Scientist: The target is a type II toxin-antitoxin system YafQ family toxin from Lactobacillales: MNKIRFTSAFKRDYKRYKKKHYPMTKIDKAICLIASEEIDILINQYRLHNLKGEWQGYKELHVDGDTLIIYIDQKGIVTLTRLGTHDQLF

The starting nanobody, numbered sequentially along its chain, is: QVQLVETGGGLVQPGGSLRLSCTASGFISDESTMNWVRQAPGKGLEWLSGIAQLTGVTSYADSVKGRFTISRDNAKNTLYLQMNSLQPDDTAVYFCARDPYYSFSRNVEIFDYWGQGTQVTVSS

Predicted structure:
């Protein structure tokens, strides 16, 4: 089980999605899978992969075709960093 | 500094219901998970349920799933445990406790703030 933290930016992103009436269960499920270390599911169903460049050391997963979570795992503490579309985050 | 105070315990008959409250004084961060834990006489601590502060996602121990419901009222900074279908083996001191992390770990040893507990007695 991973310990999860949130950046201020992620919390703002999350609340923005909630106000837009996005189906938040999709995001909450992805967070639960990260916390539970369901790595095979994250790779195979959420396209989990490592980022490069300015995001070196960070990971990205796809909640759906448009929605991404960016996070970093450091010594078993996972910091959820951003939530949004590719255009919003890159 | 967080202080947690439980209320709502008491004596109930088997099959009865109670609702416990836990009021927090002080800030509960979005990273936190709030939990209910009980200790039956002569037994160790048993984690019952948790609710994540940011997302509201809940989790339950198998022993109480379907009978107990965790919830919270953020405006009142209050955590609740609705307990239905109570049986004598639910007799215990019930605590609320904070996990400082958004965690699905049921390890009560990592919880950093605890209430004083409230007694629930289920007896004929």
């Amino acid at each position: 089980m991973n310990k999860i933290r949130f950046t201020s930016a992620f919390k703002r992103d999350y609340k923005r999605y909630k106000k837009k009436h996005y189906p938040m269960t999709k995001i909450d499920k992805a967070i639960c899978l990260i916390a539970s270390e369901e790595i095979d599911i994250l790779i195979n169903q959420y396209r989990l992969h490592n980022l490069k460049g300015e995001w070196q050391g960070y990971k990205e997963l796809h909640v759906d075709g448009d929605t991404l979570i960016i996070y970093i795992d450091q010594k078993g503490i996972v910091t959820l960093t951003r939530l949004g579309t590719h255009d919003q985050l890159f | 500094q967080v202080q947690l105070v439980e209320t709502g315990g008491g004596l109930v008959q088997p099959g009865g219901s109670l609702r416990l409250s836990c009021t927090a004084s002080g800030f509960i961060s979005d990273e936190s998970t709030m939990n209910w834990v009980r200790q039956a006489p002569g037994k160790g601590l048993e984690w019952l349920s948790g609710i994540a502060q940011l997302t509201g996602v809940t989790s339950y121990a198998d022993s109480v799933k379907g009978r107990f419901t965790i919830s919270r009222d953020n405006a009142k900074n209050t955590l609740y445990l609705q307990m239905n279908s109570l049986q004598p083996d639910d007799t215990a001191v019930y605590f609320c406790a904070r996990d400082p992390y958004y965690s699905f770990s049921r390890n009560v040893e990592i919880f950093d703030y605890w209430g004083q507990g409230t007694q629930v007695t289920v007896s004929s």

Colleague: All structures and binding effects here are computed, not measured.

Scientist: What does V57T do in the nanobody's CDR2?

Colleague: Predicted binding is essentially unchanged. Valine rests against target D28, while the similarly sized, more polar threonine only grazes D28 and C32. The starting design remains the baseline.

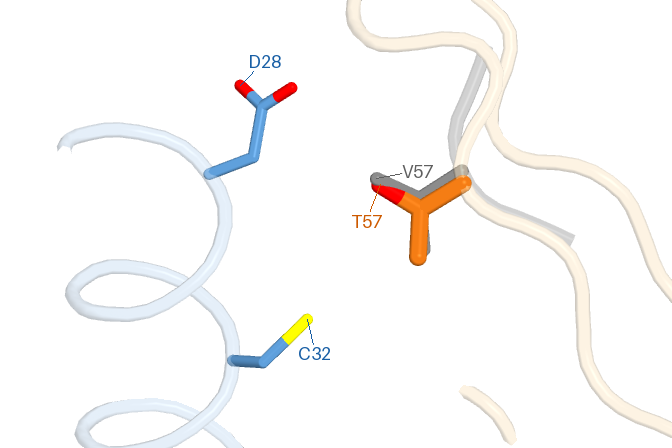
V57T near target D28 and C32, with the old side chain gray, the new one orange and target residues blue. These views use one predicted model apiece and draw its polar contacts as dashes; only those that persist from model to model count as bonds in the text.

Scientist: And L54R, in the same loop?

Colleague: Predicted affinity falls. Leucine makes a nonpolar contact with target F6, which a long, charged arginine may suit poorly, though the candidate's pose is uncertain.

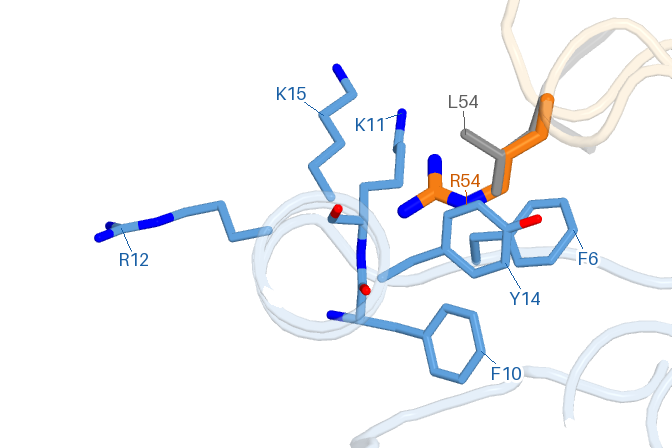
L54R overlaid on the baseline pose, near target F6, K11, Y14 and K15.

Scientist: What about L54H?

Colleague: It also underperforms in silico, with no reliable placement. A polar imidazole may be a poor replacement for leucine against the ring of target F6.

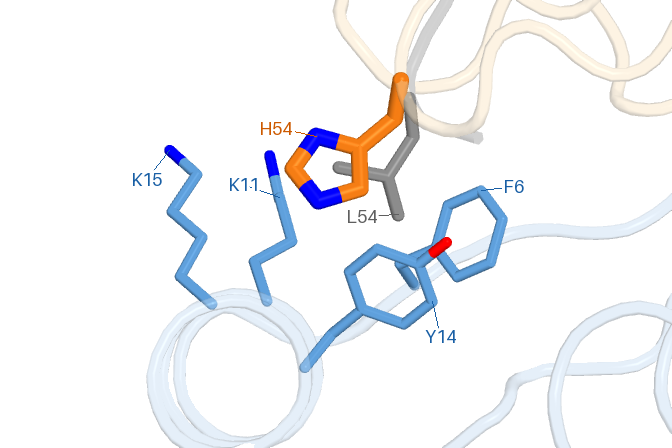
L54H overlaid on the baseline pose, beside target F6, K11, Y14 and K15.

Scientist: How does D30Y fare in CDR1?

Colleague: It is expected to hurt. Aspartate lies against target K11 and forms a salt bridge with it. Tyrosine's position is unresolved, but a neutral ring cannot supply that charge pairing.

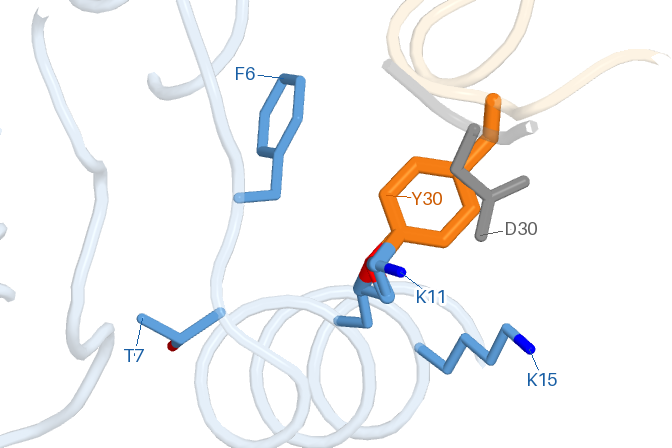
D30Y with target F6, T7, K11 and K15.

Scientist: Back in CDR2, what happens with L54Y?

Colleague: Predicted affinity holds about level, so leucine stays. Tyrosine keeps the contact with target F6, reaches K11 and Y14, and hydrogen-bonds to the K11 backbone. These added contacts leave the lack of gain unexplained.

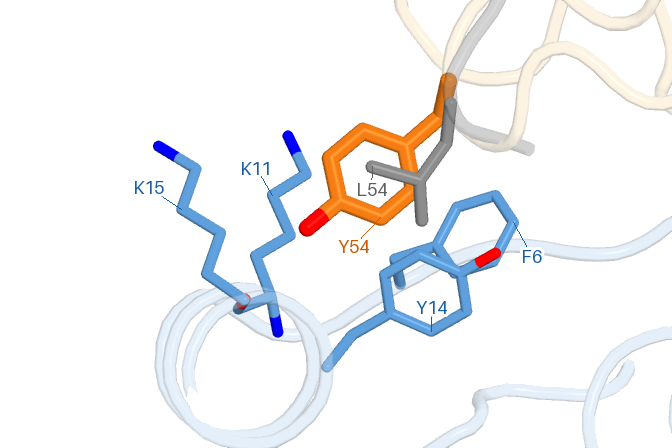
L54Y with target F6, K11, Y14 and K15.

Scientist: And next door, T55V?

Colleague: It performs much like the baseline in silico and is not kept. Threonine touches target Y14 and D28, whereas valine meets Y14 and the nonpolar F6 and I31. The binder's G56 backbone gains a hydrogen bond to target D28, and contact with target C32 passes from binder F104 to V57. The gains and losses may cancel.

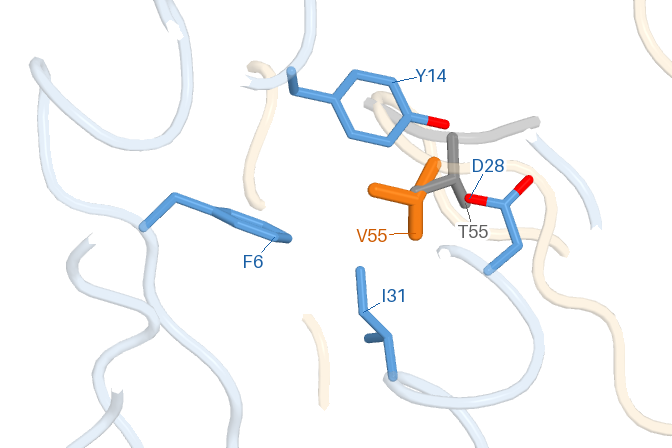
T55V among target F6, Y14, D28 and I31.

Scientist: What does D30W do?

Colleague: Predicted binding is reduced. The modelled arrangement is unreliable, but tryptophan, like tyrosine, removes the charge that pairs with target K11, a plausible cause.

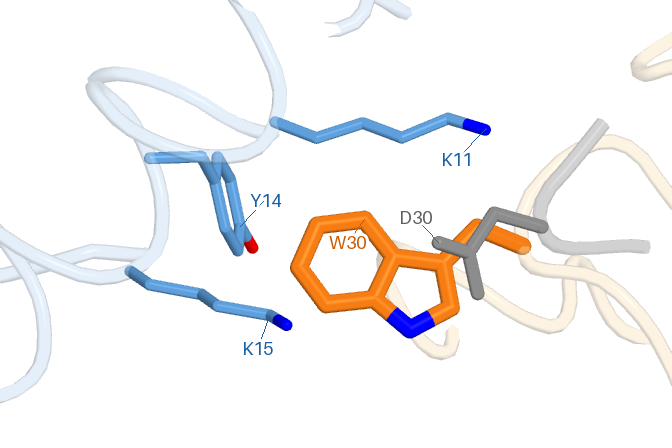
D30W near target K11, Y14 and K15.

Scientist: Suppose E31Q in CDR1 comes with Y102L in CDR3?

Colleague: The pair is predicted to destabilize the complex. In the baseline, binder E31 lies against target R5 and F6, and binder Y102 against I4, F6 and I31. The new contacts are unclear, and the cost could come from losing the charge, the ring or both.

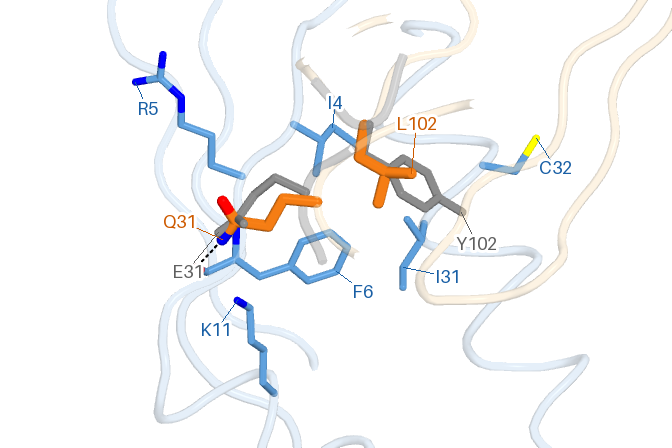
E31Q and Y102L with target I4, R5, F6, K11 and I31.

Scientist: How about D30L?

Colleague: Predicted affinity drops, and no dependable pose emerges. Leucine is closer to aspartate in shape than either aromatic residue, so the common problem appears to be the lost salt bridge to target K11 more than bulk.

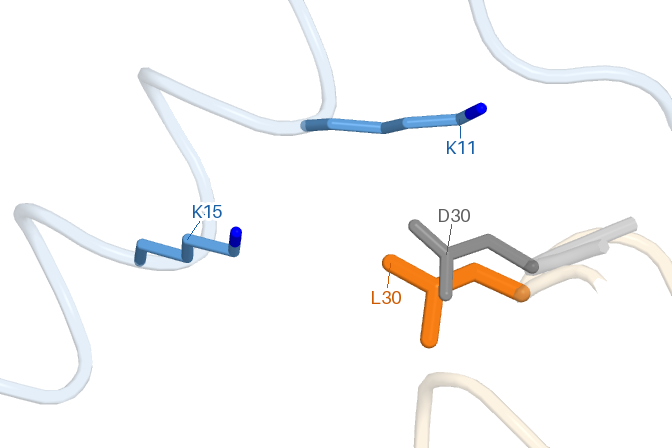
D30L beside target K11 and K15.

Scientist: What is the outcome for T55H?

Colleague: This candidate underperforms in silico. Histidine cannot be placed with confidence. Since valine is tolerated, the space by target Y14 and D28 may suit a small branched side chain better than a ring.

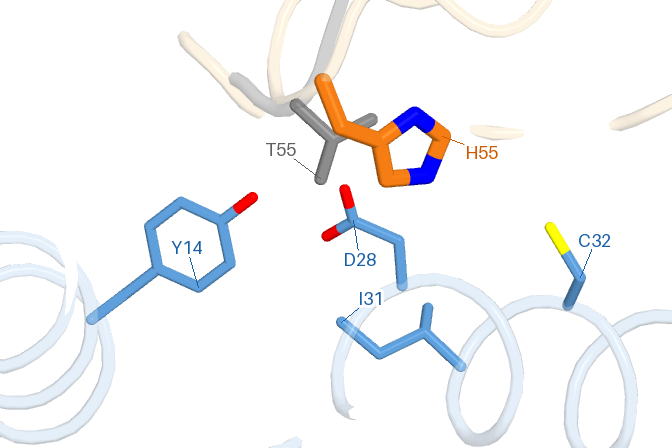
T55H near target Y14, D28, I31 and C32.

Scientist: And Y102I on its own?

Colleague: It is expected to hurt binding, so the starting design is still the baseline. Isoleucine's contacts are uncertain, but its branched shape may not reproduce the fit of a flat ring against target I4, F6 and I31.

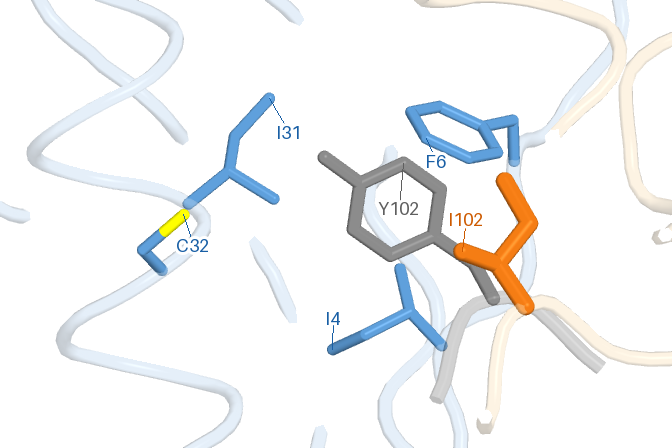
Y102I with target I4, F6, I31 and C32.

Scientist: What happens when E31D and Y102H come together?

Colleague: Predicted binding is improved, and both enter the baseline. The shorter D31 trades glutamate's packing against target R5 and F6 for a hydrogen bond to the F6 backbone and a salt bridge with K11. Binder D30 switches its salt bridge from target K11 to K15, giving each acid its own lysine on the same helix.

Binder H102 still touches target I4 and F6, loses I31, and gains a backbone-to-backbone hydrogen bond with I4, a strand residue. The new polar pairings may explain the gain, but neither substitution can be credited alone.

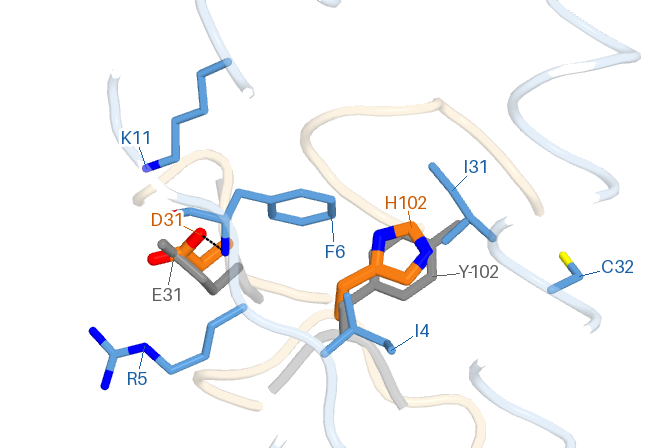
E31D and Y102H with target I4, R5, F6, K11 and I31.

Scientist: On that baseline, what do D30W and V57N do?

Colleague: Predicted affinity falls sharply, leaving no trustworthy pose. Tryptophan removes the charge paired with target K15, and asparagine replaces the valine resting on target D28. The earlier D30W result makes it a suspect, although V57N may contribute.

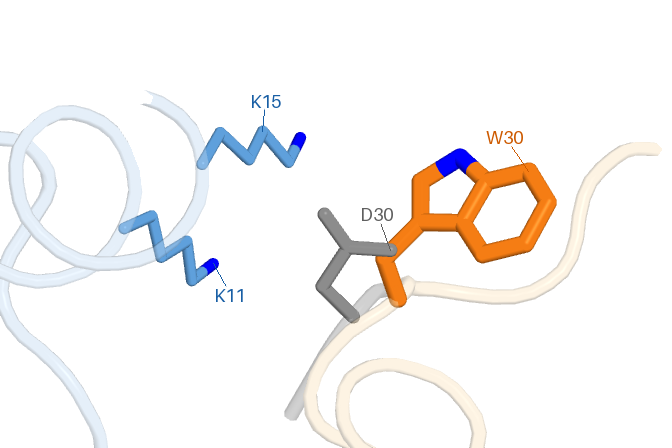
D30W overlaid on the baseline pose, near target K11 and K15.

Scientist: What about L54I?

Colleague: Predicted binding is greatly reduced. Leucine now sits against target F6 and Y14, and isoleucine's placement is unresolved. It is similarly hydrophobic but branches closer to the backbone, which suggests that shape matters here too.

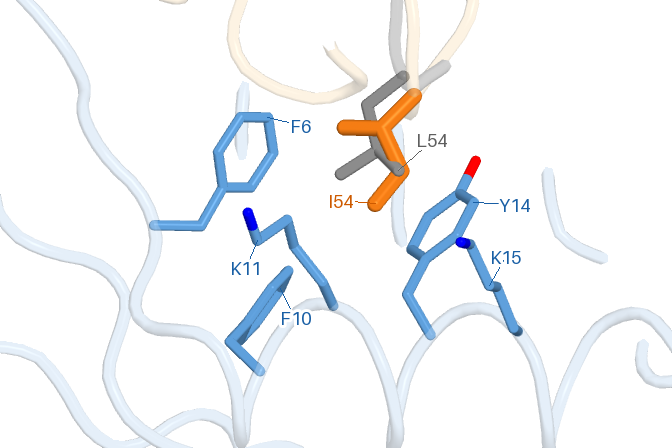
L54I among target F6, F10, K11, Y14 and K15.

Scientist: How does D31Y compare?

Colleague: It underperforms by a wide margin in silico. Its geometry is uncertain, but tyrosine cannot form aspartate's salt bridge with target K11 and may also lose the hydrogen bond to the F6 backbone.

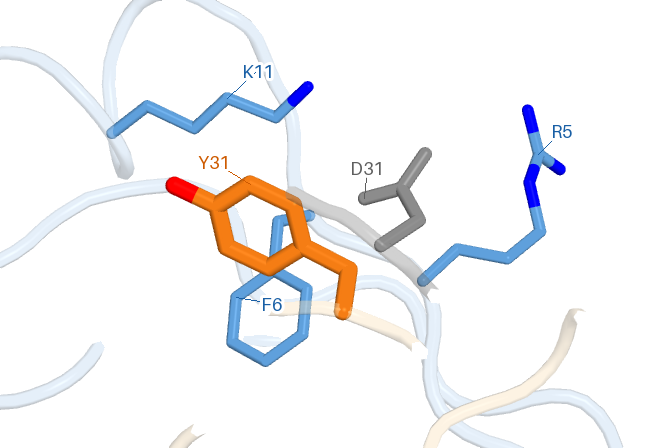
D31Y beside target R5, F6 and K11.

Scientist: And D31L?

Colleague: It is predicted to destabilize the complex severely, again without a clear pose. Leucine's side chain offers neither charge nor hydrogen bonding. Together with D31Y, this suggests that the site between target F6 and K11 favors a compact acid.

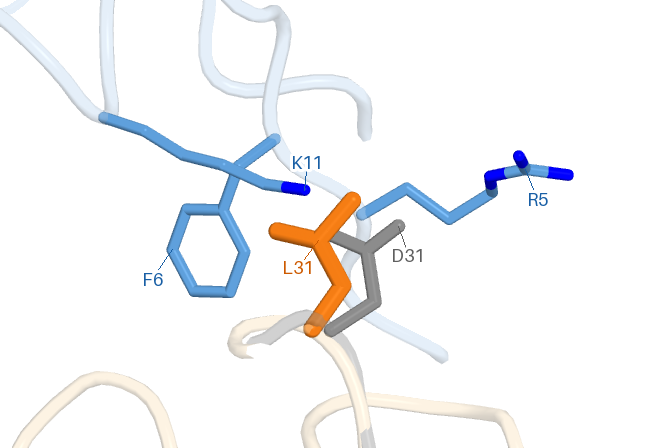
D31L overlaid on the baseline pose, near target R5, F6 and K11.

Scientist: What does I110E do in CDR3?

Colleague: Predicted affinity rises, and E110 joins the baseline. Isoleucine has no consistent contact with the target, whereas glutamate forms a salt bridge with target K3. The benefit probably comes from adding a charge pair without giving up an existing contact.

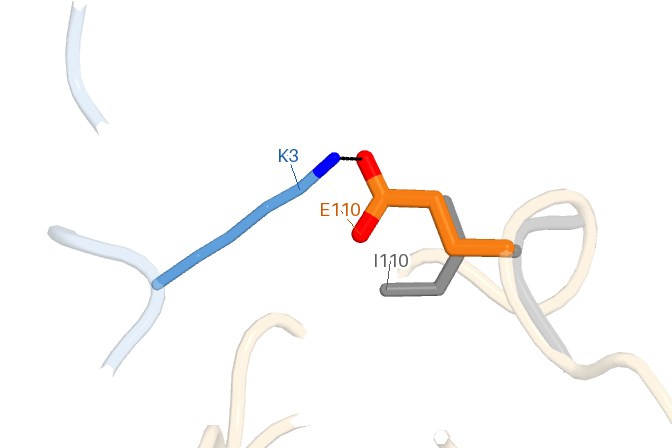
I110E beside target K3.

Scientist: And H102F in that loop?

Colleague: It outperforms the baseline in silico and is carried forward. Phenylalanine keeps the backbone hydrogen bond with target I4 and the packing against I4 and F6, while adding I31 and A35 on a target helix. Binder V57 also gains contact with target C32. A wholly nonpolar ring seems to match this hydrophobic patch better than histidine does.

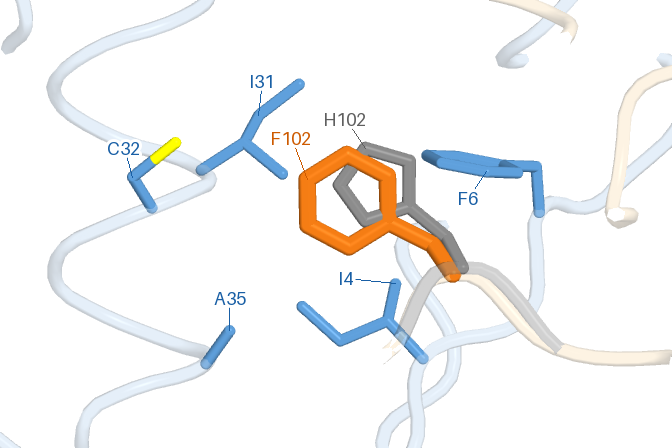
H102F among target I4, F6, I31, C32 and A35.

Scientist: What about F102V with S103T?

Colleague: The pair is expected to hurt badly and is not kept. Binder F102 spans target I4, F6, I31 and A35, while binder S103 only brushes N2 and K3. Neither replacement has a reliable position. Valine may be too small to cover the patch, but its effect cannot be separated from threonine's.

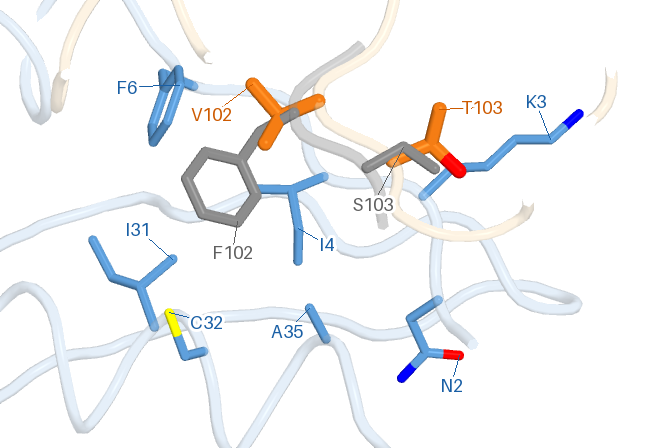
F102V and S103T with target N2, K3, I4, F6, I31 and A35.

Scientist: Which design comes out best overall?

Colleague: The one carrying E31D, Y102F and I110E relative to the start, with greatly improved predicted binding: QVQLVETGGGLVQPGGSLRLSCTASGFISDDSTMNWVRQAPGKGLEWLSGIAQLTGVTSYADSVKGRFTISRDNAKNTLYLQMNSLQPDDTAVYFCARDPYFSFSRNVEEFDYWGQGTQVTVSS

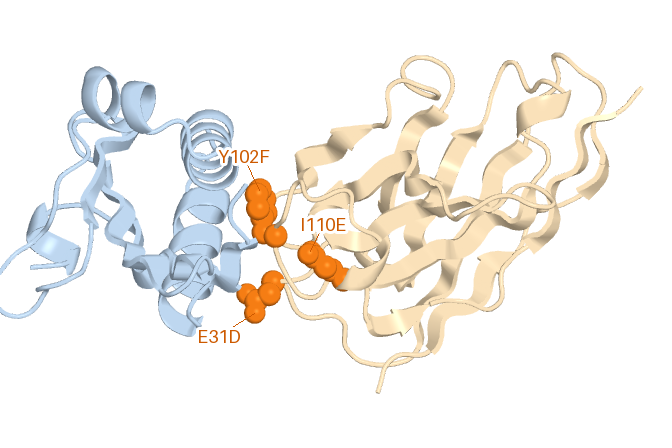
The whole final complex, with the target pale blue, the binder pale orange and the side chains changed by E31D, Y102F and I110E as orange spheres.

Scientist: So what does this target want from a binder?

Colleague: The predictions favor acids facing its lysines: binder D30 with target K15, D31 with K11, and E110 with K3. They also favor hydrogen bonds to the target's strand backbone, from binder D31 to F6 and from the backbone of binder F102 to I4.

For packing, they favor a nonpolar ring at binder position 102, covering target I4, F6, I31 and A35. Beside it, binder Y101 lies against target K3, I4, R5 and I77, and binder F104 against M1, C32 and A35, though no candidate varies those two. In CDR2, leucine at 54 suits target F6 and Y14, with compact side chains at 55 and 57 near target D28. L54Y, T55V and V57T are each tolerated in the starting design.

The predictions argue against replacing the binder's acids at 30 or 31 with hydrophobic residues, against arginine, histidine or isoleucine at 54, against histidine at 55, and against trading the ring at 102 for a branched aliphatic side chain.